The target is a Bet v I/major latex protein domain-containing protein from the legume genus Vigna, and the sequence used here may be just one domain of it. Its binding site combines a helical surface with neighbouring loops, and the binder is a minibinder of 86 residues. Every structure and outcome below is computed, and none comes from a binding experiment.

Target sequence: MGIVTTEREQVCAVAPARLFKAMAFDFGNVLPKAIPNLVKSAEIIGDGGPGSIKRIVLANGYVNQKVDVVDEENYVYHYTVDEGSVISETLEKVCYEYKLEANPKGGCMIKCTIKYYTKGDAELTDEFLKVNNEISAGFTKAVEDYLLANPDYN

Starting binder sequence: GIEELEEANKEILSIRDGKIMTEALEELRRLLEEQGYVRAYRKVDKLLRFFREEPIEDGMYLFYFLQAYNDILAAIKRDDEELRRQ

Predicted structure:
Amino acid sequence: MGIVTTEREQVCAVAPARLFKAMAFDFGNVLPKAIPNLVKSAEIIGDGGPGSIKRIVLANGYVNQKVDVVDEENYVYHYTVDEGSVISETLEKVCYEYKLEANPKGGCMIKCTIKYYTKGDAELTDEFLKVNNEISAGFTKAVEDYLLANPDYN
Amino acid sequence: GIEELEEANKEILSIRDGKIMTEALEELRRLLEEQGYVRAYRKVDKLLRFFREEPIEDGMYLFYFLQAYNDILAAIKRDDEELRRQ
């Protein structure tokens, strides 16, 4: 089993507390509204802390996110995807590690590390890694856009 | 051969338009069938059936292809190993 790691940083216009709530605690309500064409439903199984499962139902398939870390004080949120549509003959699991940092001028910086755990001697191409980062960034961008369009969201 | 098929699969990752991606996948499926890559053919065909049968917004085709990309690549390599042994 090998480990491939990517990192990205992404500027966000939404304050870290608001974004963190949407991403970590209110995922089931927000994601279907932010990406209605992809996500049919999303729910949290458990209390939302470590060991909870976030189930995202897609048009064809699903993704389960197992919550690993929720640190509201430092805006750290980690989860692992080890079952569902994303798991393949080449991937055992994928770990997402988010940290939000307040921007003194408003909004936040989103820092995301993605760790890919490969099966056997499987290799991941640079093209796959770049596109997965792009898609992952697109999900957080969609949440940001939803929050900007819905200033009364609480 | 395998190099051509792997490159064709990789090139699809650069496509963002759903119609163009579908056409590229149809061409990959044709090449896989012609060259006897049966496992890979079945995986690409399954994805194309999903694309045909479901209402997919143009920006979401890449998401679904990415989910299948590595399995298609693995199937191409597996098929190639078996073809070389014959």
């Amino acid at each position: 089993m090998g480990i491939v790691t990517t990192e990205r940083e992404q500027v966000c216009a939404v304050a870290p507390a608001r974004l963190f709530k949407a991403m970590a605690f209110d995922f089931g309500n927000v994601l279907p509204k932010a990406i209605p064409n992809l996500v049919k439903s999303a729910e949290i199984i458990g209390d939302g802390g470590p060991g909870s499962i976030k189930r995202i139902v897609l048009a064809n398939g699903y993704v389960n996110q197992k919550v690993d870390v929720v640190d509201e004080e430092n805006y750290v949120y980690h989860y692992t995807v080890d079952e569902g549509s994303v798991i393949s003959e080449t991937l055992e699991k994928v770990c997402y590690e988010y940290k939000l940092e307040a921007n003194p001028k408003g909004g936040c910086m989103i820092k995301c590390t993605i760790k890919y755990y490969t099966k056997g001697d499987a290799e991941l191409t640079d093209e796959f890694l770049k596109v997965n980062n792009e898609i992952s960034a697109g999900f957080t961008k969609a949440v940001e856009d939803y929050l900007l369009a819905n200033p009364d969201y609480n | 051969g395998i190099e051509e098929l792997e490159e064709a699969n990789k090139e699809i990752l650069s496509i963002r338009d759903g119609k163009i991606m579908t056409e590229a996948l149809e061409e990959l499926r044709r090449l896989l069938e012609e060259q006897g890559y049966v496992r890979a053919y079945r995986k690409v065909d399954k994805l194309l059936r999903f694309f045909r049968e479901e209402p997919i917004e143009d920006g979401m085709y890449l998401f679904y292809f990415l989910q299948a990309y590595n399995d298609i690549l693995a199937a191409i390599k597996r098929d190639d190993e078996e073809l070389r042994r014959q």

The target's helical surface includes Glu127, Phe128, Val131 and Ile135, while its loops supply Leu38, Leu58, Glu89 and Thr125, among others. Each trial makes replacements in the binder and is compared with the reference, the best design so far, which is initially the starting binder.

Trial 1 puts arginine in place of Lys10, glutamine in place of Leu66 and histidine in place of Asp71. Lys10 forms a salt bridge with the target's Glu127, Leu66 rests against its Phe128, Val131, Asn132 and Ile135, and Asp71 hydrogen-bonds to its Glu89 backbone. The variant ranks far lower, and no reliable bound structure emerges. A polar amide on a largely oily patch is a plausible cause, though any of the replacements could contribute.

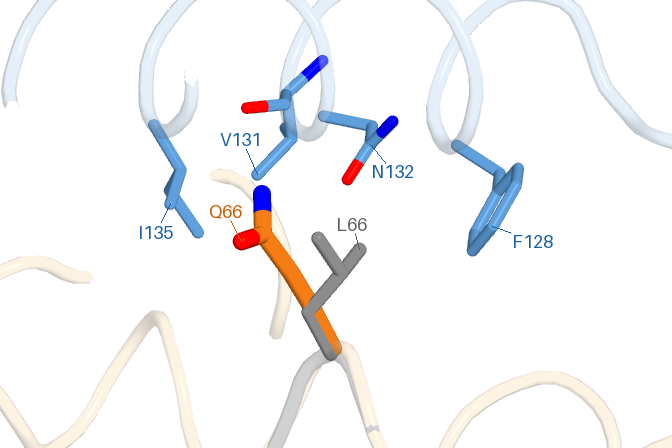
Glutamine in place of Leu66, overlaid on the reference pose near the target's Phe128, Val131 and Ile135, with the old side chain gray, the new one orange and target residues blue. In every panel, a dashed line is a polar contact in that particular model; the text counts only contacts that most of the models share.

Trial 2 has asparagine in place of Leu62, tyrosine in place of Gln67 and serine in place of Asp71. Leu62 contacts the target's Val131, Gln67 grazes its Ser85 and Val86, and Asp71 sits close to the like charge of its Glu89. The design scores far below the reference, with its placement uncertain. Any relief of charge repulsion seems to be outweighed, perhaps by lost nonpolar contact or a lost backbone hydrogen bond.

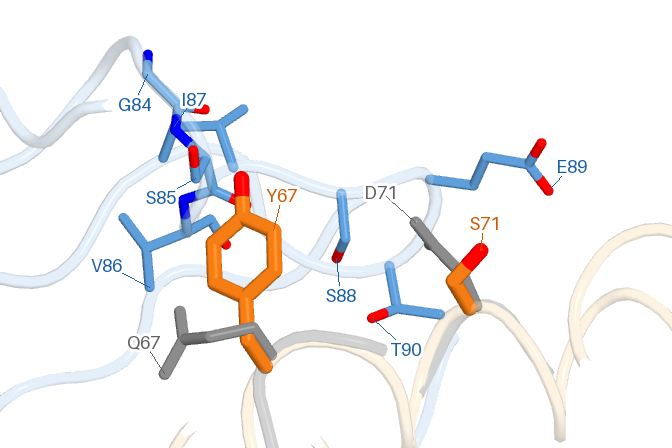
Tyrosine in place of Gln67 and serine in place of Asp71, overlaid on the reference pose beside the target's Ser85, Val86 and Glu89.

Trial 3 uses valine in place of Leu13, which touches the target's Glu127 and Val131, and arginine in place of Phe63, which lies among its Leu38, Leu58, Ile135 and Phe139. The pair is expected to reduce affinity sharply. The model settles on no convincing complex, probably because a charge is costly to bury in that hydrophobic pocket.

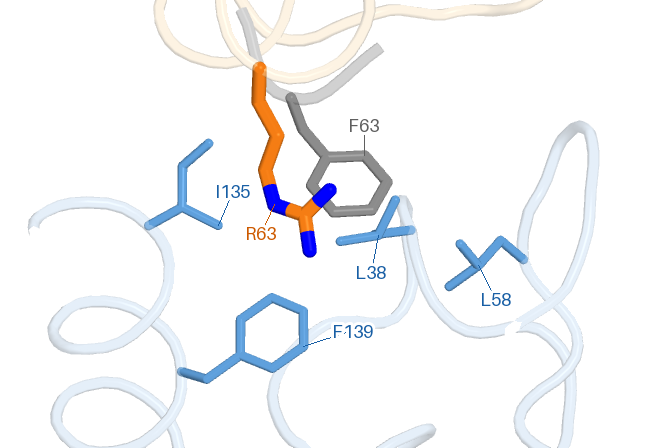
Arginine in place of Phe63, with the target's Leu38, Leu58, Ile135 and Phe139.

Trial 4 places tyrosine at both Lys10, the partner of the target's Glu127, and Asn70, which meets its Thr90 and Phe128. This variant underperforms badly in silico. Tyr10 lies against the target's Thr125 and Glu127, while Tyr70 adds contact with Leu124 and a hydrogen bond to the Thr125 backbone. However, the salt bridges from binder positions 10 and 43 disappear, as do Tyr69's hydrogen bond and Leu13's contact with the target's Val131. The added rings appear to disturb more than they supply.

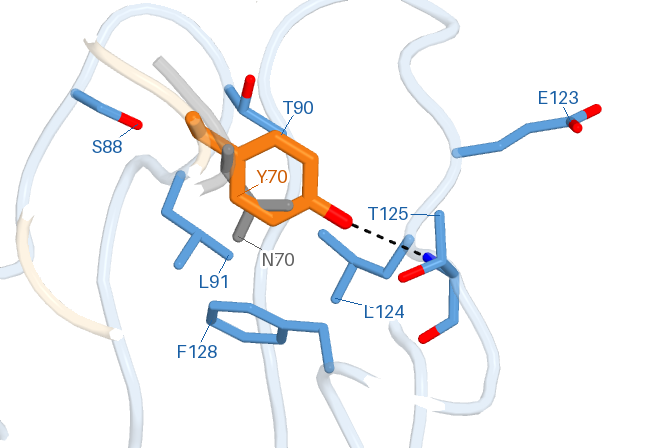
Tyrosine in place of Asn70, near the target's Thr90, Leu124, Thr125 and Phe128.

Trial 5 brings methionine in place of Phe63 and serine in place of Leu66, the helix 4 residues covering the target's Leu38 pocket and Phe128 patch, respectively. The combination is predicted to be harmful. Met63 keeps the target's Leu38 and Ile135 but misses Leu58 and Phe139, and Ser66 hardly reaches its neighbours. Both spots are probably underfilled.

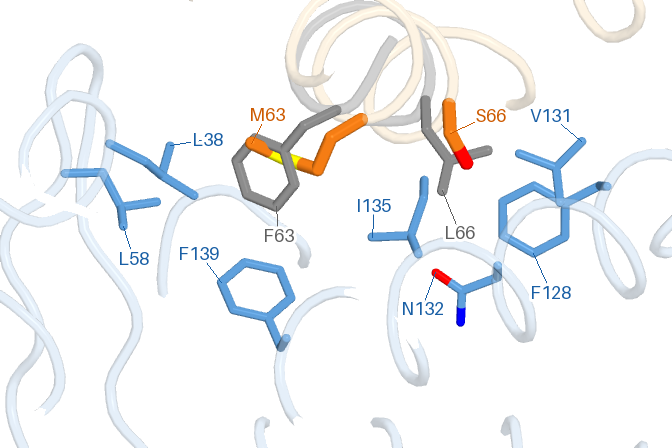
Methionine in place of Phe63 and serine in place of Leu66, with the target's Leu38, Phe128, Ile135 and Phe139.

Trial 6 combines arginine in place of Glu57, alanine in place of Leu62 and asparagine in place of Asp71. The old residues touch the target's Asn37, Val131 and Glu89, respectively. The result ranks far lower and lacks a dependable pose. Asparagine keeps aspartate's shape without its charge, but its effect cannot be separated from the charge reversal and the shortened leucine.

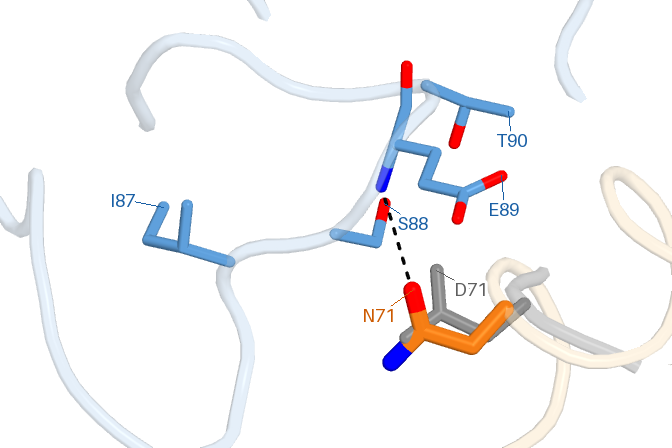
Asparagine in place of Asp71, beside the target's Ser88, Glu89 and Thr90.

Trial 7 has arginine in place of Lys43, aspartate in place of Glu57 and asparagine in place of Phe63. Lys43 pairs with the target's Glu89, Glu57 touches its Asn37, and Phe63 occupies the pocket. A large drop in affinity is expected. The two conservative replacements preserve their contacts, whereas Asn63 retains only the target's Ile135, making the vacated pocket the likeliest cause.

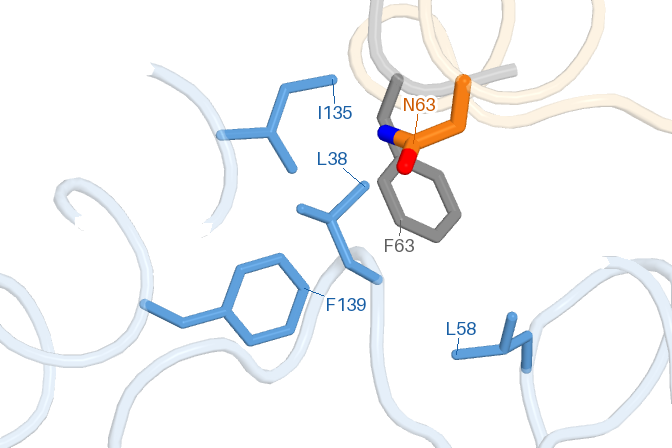
Asparagine in place of Phe63, among the target's Leu38, Leu58, Ile135 and Phe139.

Trial 8 takes valine in place of Leu62, next to the target's Val131, and phenylalanine in place of Tyr64, next to its Leu38. The pair is predicted to be harmless but no improvement, so the reference stays. Phe64 keeps the Leu38 contact, and Val62 only brushes the target's Val131 and Ile135. The hydroxyl at 64 seems dispensable, and a smaller nonpolar residue at 62 tolerable.

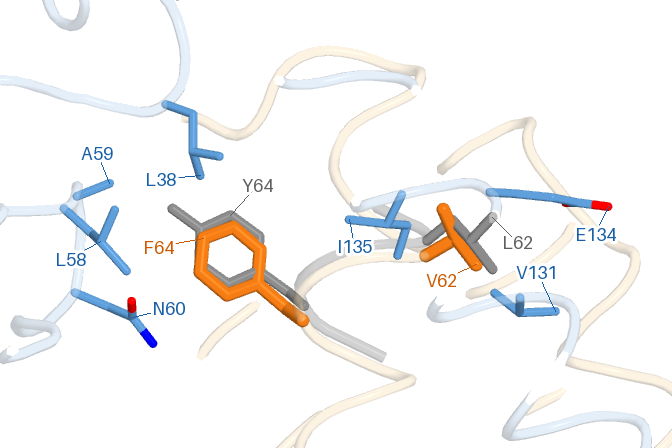
Phenylalanine in place of Tyr64 and valine in place of Leu62, near the target's Leu38, Val131 and Ile135.

Trial 9 puts isoleucine in place of Val44, which has no lasting target contact, and phenylalanine in place of Tyr69, which hydrogen-bonds to the target's Thr125 and leans on its Phe128. The variant outperforms the reference in silico and takes over that role, carrying both replacements forward. Phe69 gives up the hydrogen bond but sits against both target residues. The ring may matter more than the hydroxyl, which is costly to strip of water, although Ile44 could instead be helping helix 3 to pack within the binder.

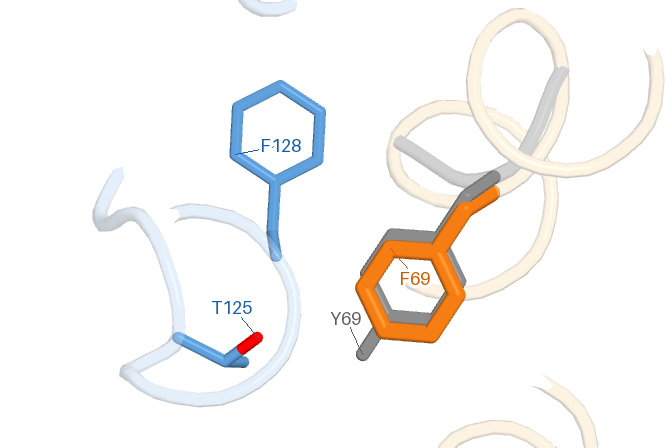
Phenylalanine in place of Tyr69, with the target's Thr125 and Phe128.

Trial 10 uses asparagine in place of Leu13, glutamate in place of Leu62 and asparagine in place of Asp71. Both leucines touch the target's Val131, and Asp71 contacts its Ser88 and the Glu89 backbone. The design scores far below the new reference and cannot be positioned with confidence. Surrounding a valine with polar groups probably sacrifices hydrophobic burial, and the loss of aspartate may add to the cost.

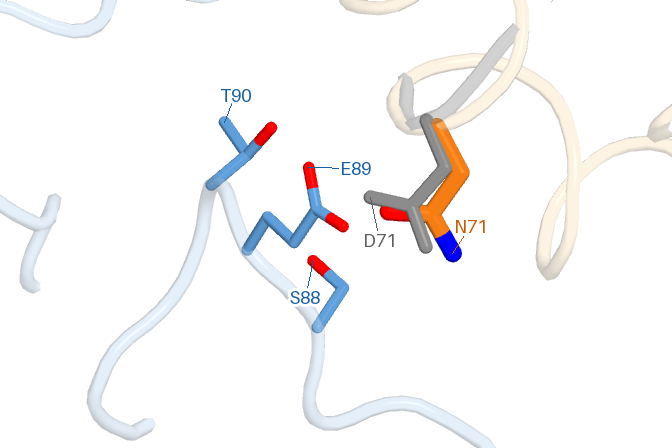
Asparagine in place of Asp71, overlaid on the reference pose by the target's Ser88, Glu89 and Thr90.

Trial 11 introduces threonine in place of Glu57, beside the target's Asn37, and glutamine in place of Asn70, beside its Thr90 and Phe128. It ranks lower. Thr57 hydrogen-bonds to the target's Asn37, and Gln70 reaches Leu124 and bonds to the Glu123 backbone. These gains do not explain the outcome, though hydrogen bonds often bring little when they merely replace bonds to water.

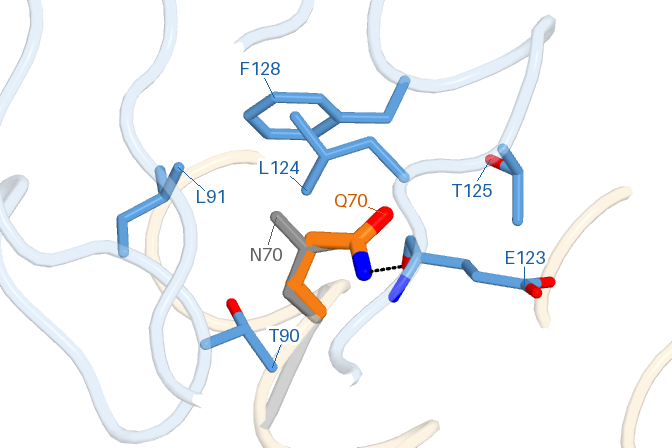
Glutamine in place of Asn70, near the target's Thr90, Glu123, Leu124 and Phe128.

Trial 12 has histidine in place of Lys10, which rests on the target's Glu127, and glutamine in place of the pocket residue Phe63. Together they are predicted to be very harmful. His10 touches the target's Thr125 and Glu127, but Gln63 holds on to Ile135 alone. As with asparagine, an amide seems a poor substitute for the ring.

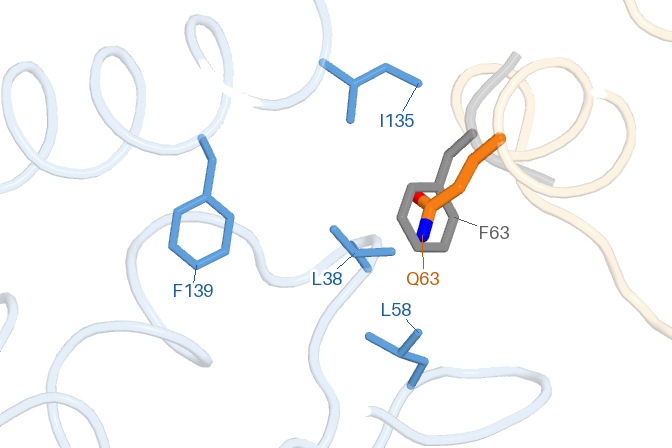
Glutamine in place of Phe63, facing the target's Leu38, Leu58, Ile135 and Phe139.

Trial 13 sets phenylalanine in place of both Leu62 and Leu66, which share the target's Val131 and Ile135, and methionine in place of Tyr64, which touches its Leu38. The variant underperforms by a wide margin in silico. The rings keep the leucines' partners, but Met64 trades the target's Leu38 for Asn60, and the binder's Arg16 loses its salt bridge to Glu134. Extra bulk may shift the binder, or the missing ring at 64 may be responsible.

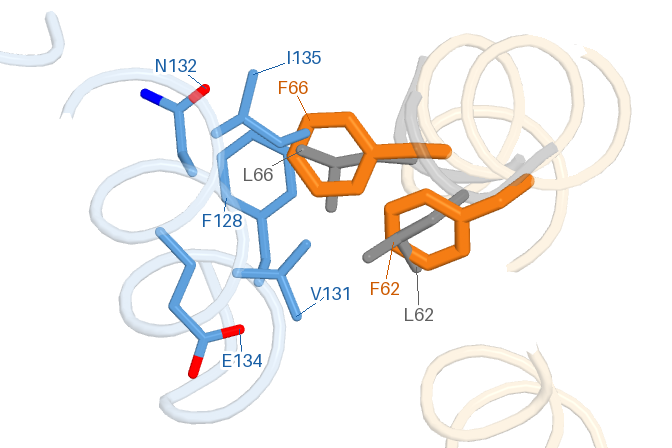
Phenylalanine in place of Leu62 and Leu66, against the target's Phe128, Val131 and Ile135.

Trial 14 brings methionine in place of Leu13 and Leu73, and glycine in place of Tyr64. Leu13 contacts the target's Glu127 and Val131, Leu73 skims its Thr125, and Tyr64 covers its Leu38. The set is expected to reduce affinity greatly. Met13 additionally reaches the target's Phe128 and Met73 remains marginal, while Gly64 loses Leu38. Glycine also destabilizes helices, so it is the leading suspect.

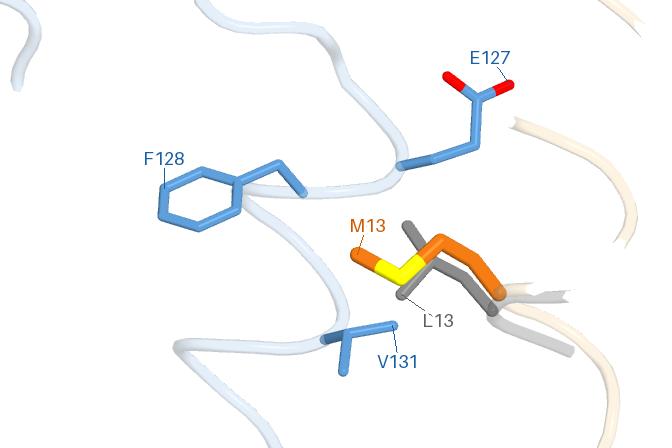
Methionine in place of Leu13, with the target's Glu127, Phe128 and Val131.

Trial 15 pairs tyrosine in place of Phe63, in the pocket, with alanine in place of Phe69, on the target's Thr125 and Phe128. It scores below the reference. Tyr63 preserves the pocket contacts, whereas Ala69 no longer engages the target. The missing ring at 69 is a likely cause, although burying a hydroxyl at 63 could also carry a penalty.

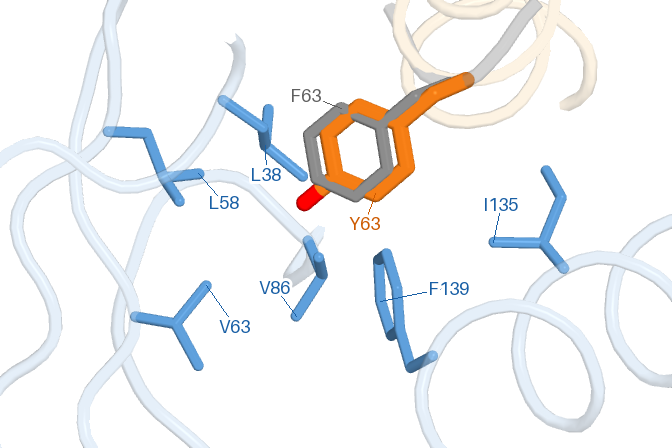
Tyrosine in place of the binder's Phe63, among the target's Leu38, Leu58, Ile135 and Phe139.

Trial 16 has lysine in place of Leu13 and serine in place of Leu66, both of which contact the target's Val131. The design ranks far lower, with no trustworthy binding geometry. Lysine might in principle pair with the target's Glu127, but stripping both leucines from this helical surface probably costs much more.

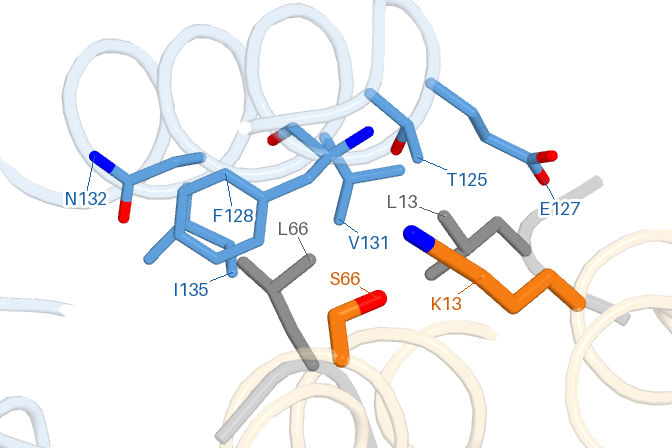
Lysine in place of Leu13 and serine in place of Leu66, near the target's Glu127, Phe128 and Val131.

Trial 17 puts arginine in place of Lys46, aspartate in place of Met60 and methionine in place of Gln67. Lys46 makes no regular target contact, Met60 touches the target's Asn37 and Leu38, and Gln67 grazes its Ser85 and Val86. The set is expected to enhance affinity, and all three replacements pass into the new reference. Arg46 stays off the interface, Asp60 keeps the target's Leu38, and Met67 settles against Leu58 and Ser85. Methionine may extend the nonpolar contact around the pocket, and aspartate may stabilize the start of helix 4, but neither is tested alone.

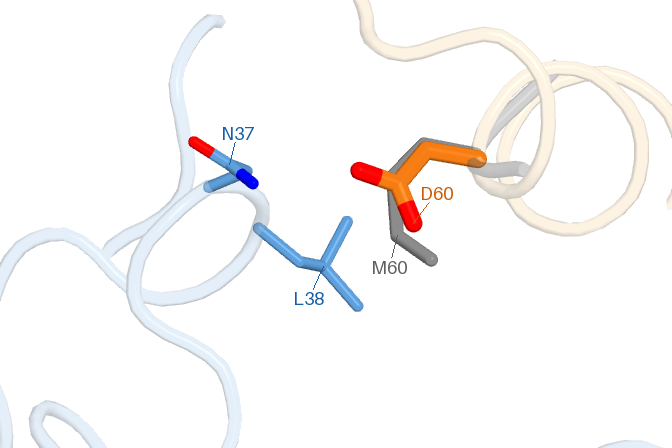
Aspartate in place of Met60, beside the target's Asn37 and Leu38.

Trial 18 uses aspartate in place of Asn9 and glutamate in place of Ala68, neither of which consistently touches the target. The pair is predicted to be strongly harmful. The new residues also stay clear of the target, yet the binder adopts a different pose. Direct contacts offer no explanation; the added negative charge may upset the binder's own packing or its approach to an acidic site.

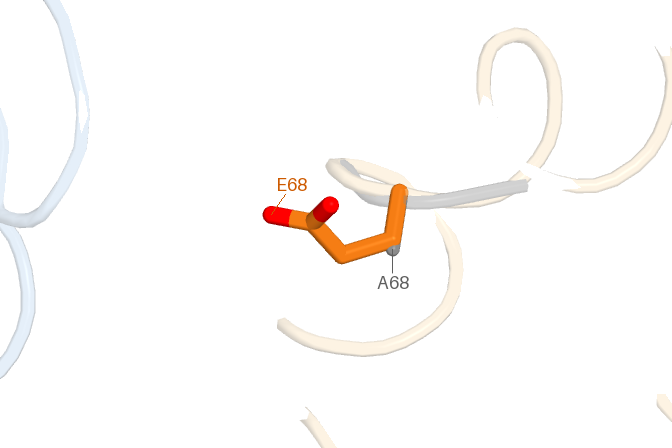
Glutamate in place of Ala68, with the earlier binder overlaid on the variant's pose and no target residue near enough to draw.

Trial 19 combines valine in place of Glu4, serine in place of Leu66 and tyrosine in place of Phe69. Glu4 lies away from the interface, while Leu66 and Phe69 share the target's Phe128. The variant underperforms in silico. Tyr69 regains its hydrogen bond to the target's Thr125, but Ser66 makes only glancing contacts and the binder's Leu62 slips off Ile135. The restored bond apparently cannot make up for the lost packing.

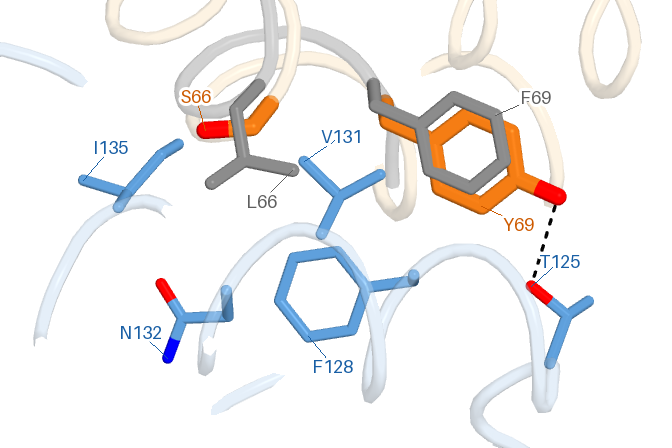
Serine in place of Leu66 and tyrosine in place of Phe69, with the target's Thr125, Phe128 and Val131.

The best design overall comes from trial 17 and carries Ile44, Arg46, Asp60, Met67 and Phe69. It ranks far higher than the starting binder, and its interface is predicted with confidence.

Final binder sequence: GIEELEEANKEILSIRDGKIMTEALEELRRLLEEQGYVRAYRKIDRLLRFFREEPIEDGDYLFYFLMAFNDILAAIKRDDEELRRQ

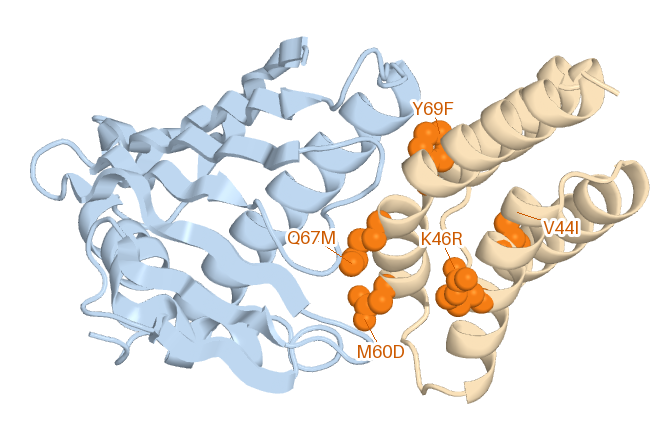
The final complex, with the target pale blue, the binder pale orange and side chains that differ from the start as orange spheres.

Against this target, the predictions favor a hydrophobic face on binder helix 4. Phenylalanine at 63 fills the pocket formed by the target's Leu38, Leu58, Ile135 and Phe139, and leucine at 66 covers its Phe128, Val131 and Ile135. Around them, the favored designs have an aromatic ring at 64 on the target's Leu38, phenylalanine at 69 on Thr125 and Phe128, methionine at 67 by Leu58, and leucine at 13 and a medium-sized nonpolar residue at 62 by Val131.

At the rim, the predictions favor keeping the binder's Asn70 and Lys10, along with Asp71 for its hydrogen bond to the target's Glu89 backbone. In the final model, the binder's Arg16 and Arg78 form salt bridges with the target's Glu134 and Glu89. Because replacements always come in groups, these preferences are inferences. The predictions argue against polar or undersized residues in the hydrophobic centre, extra bulk at 62 and 66 together, added acids at 9 and 68 together, and giving up close packing for a hydrogen bond.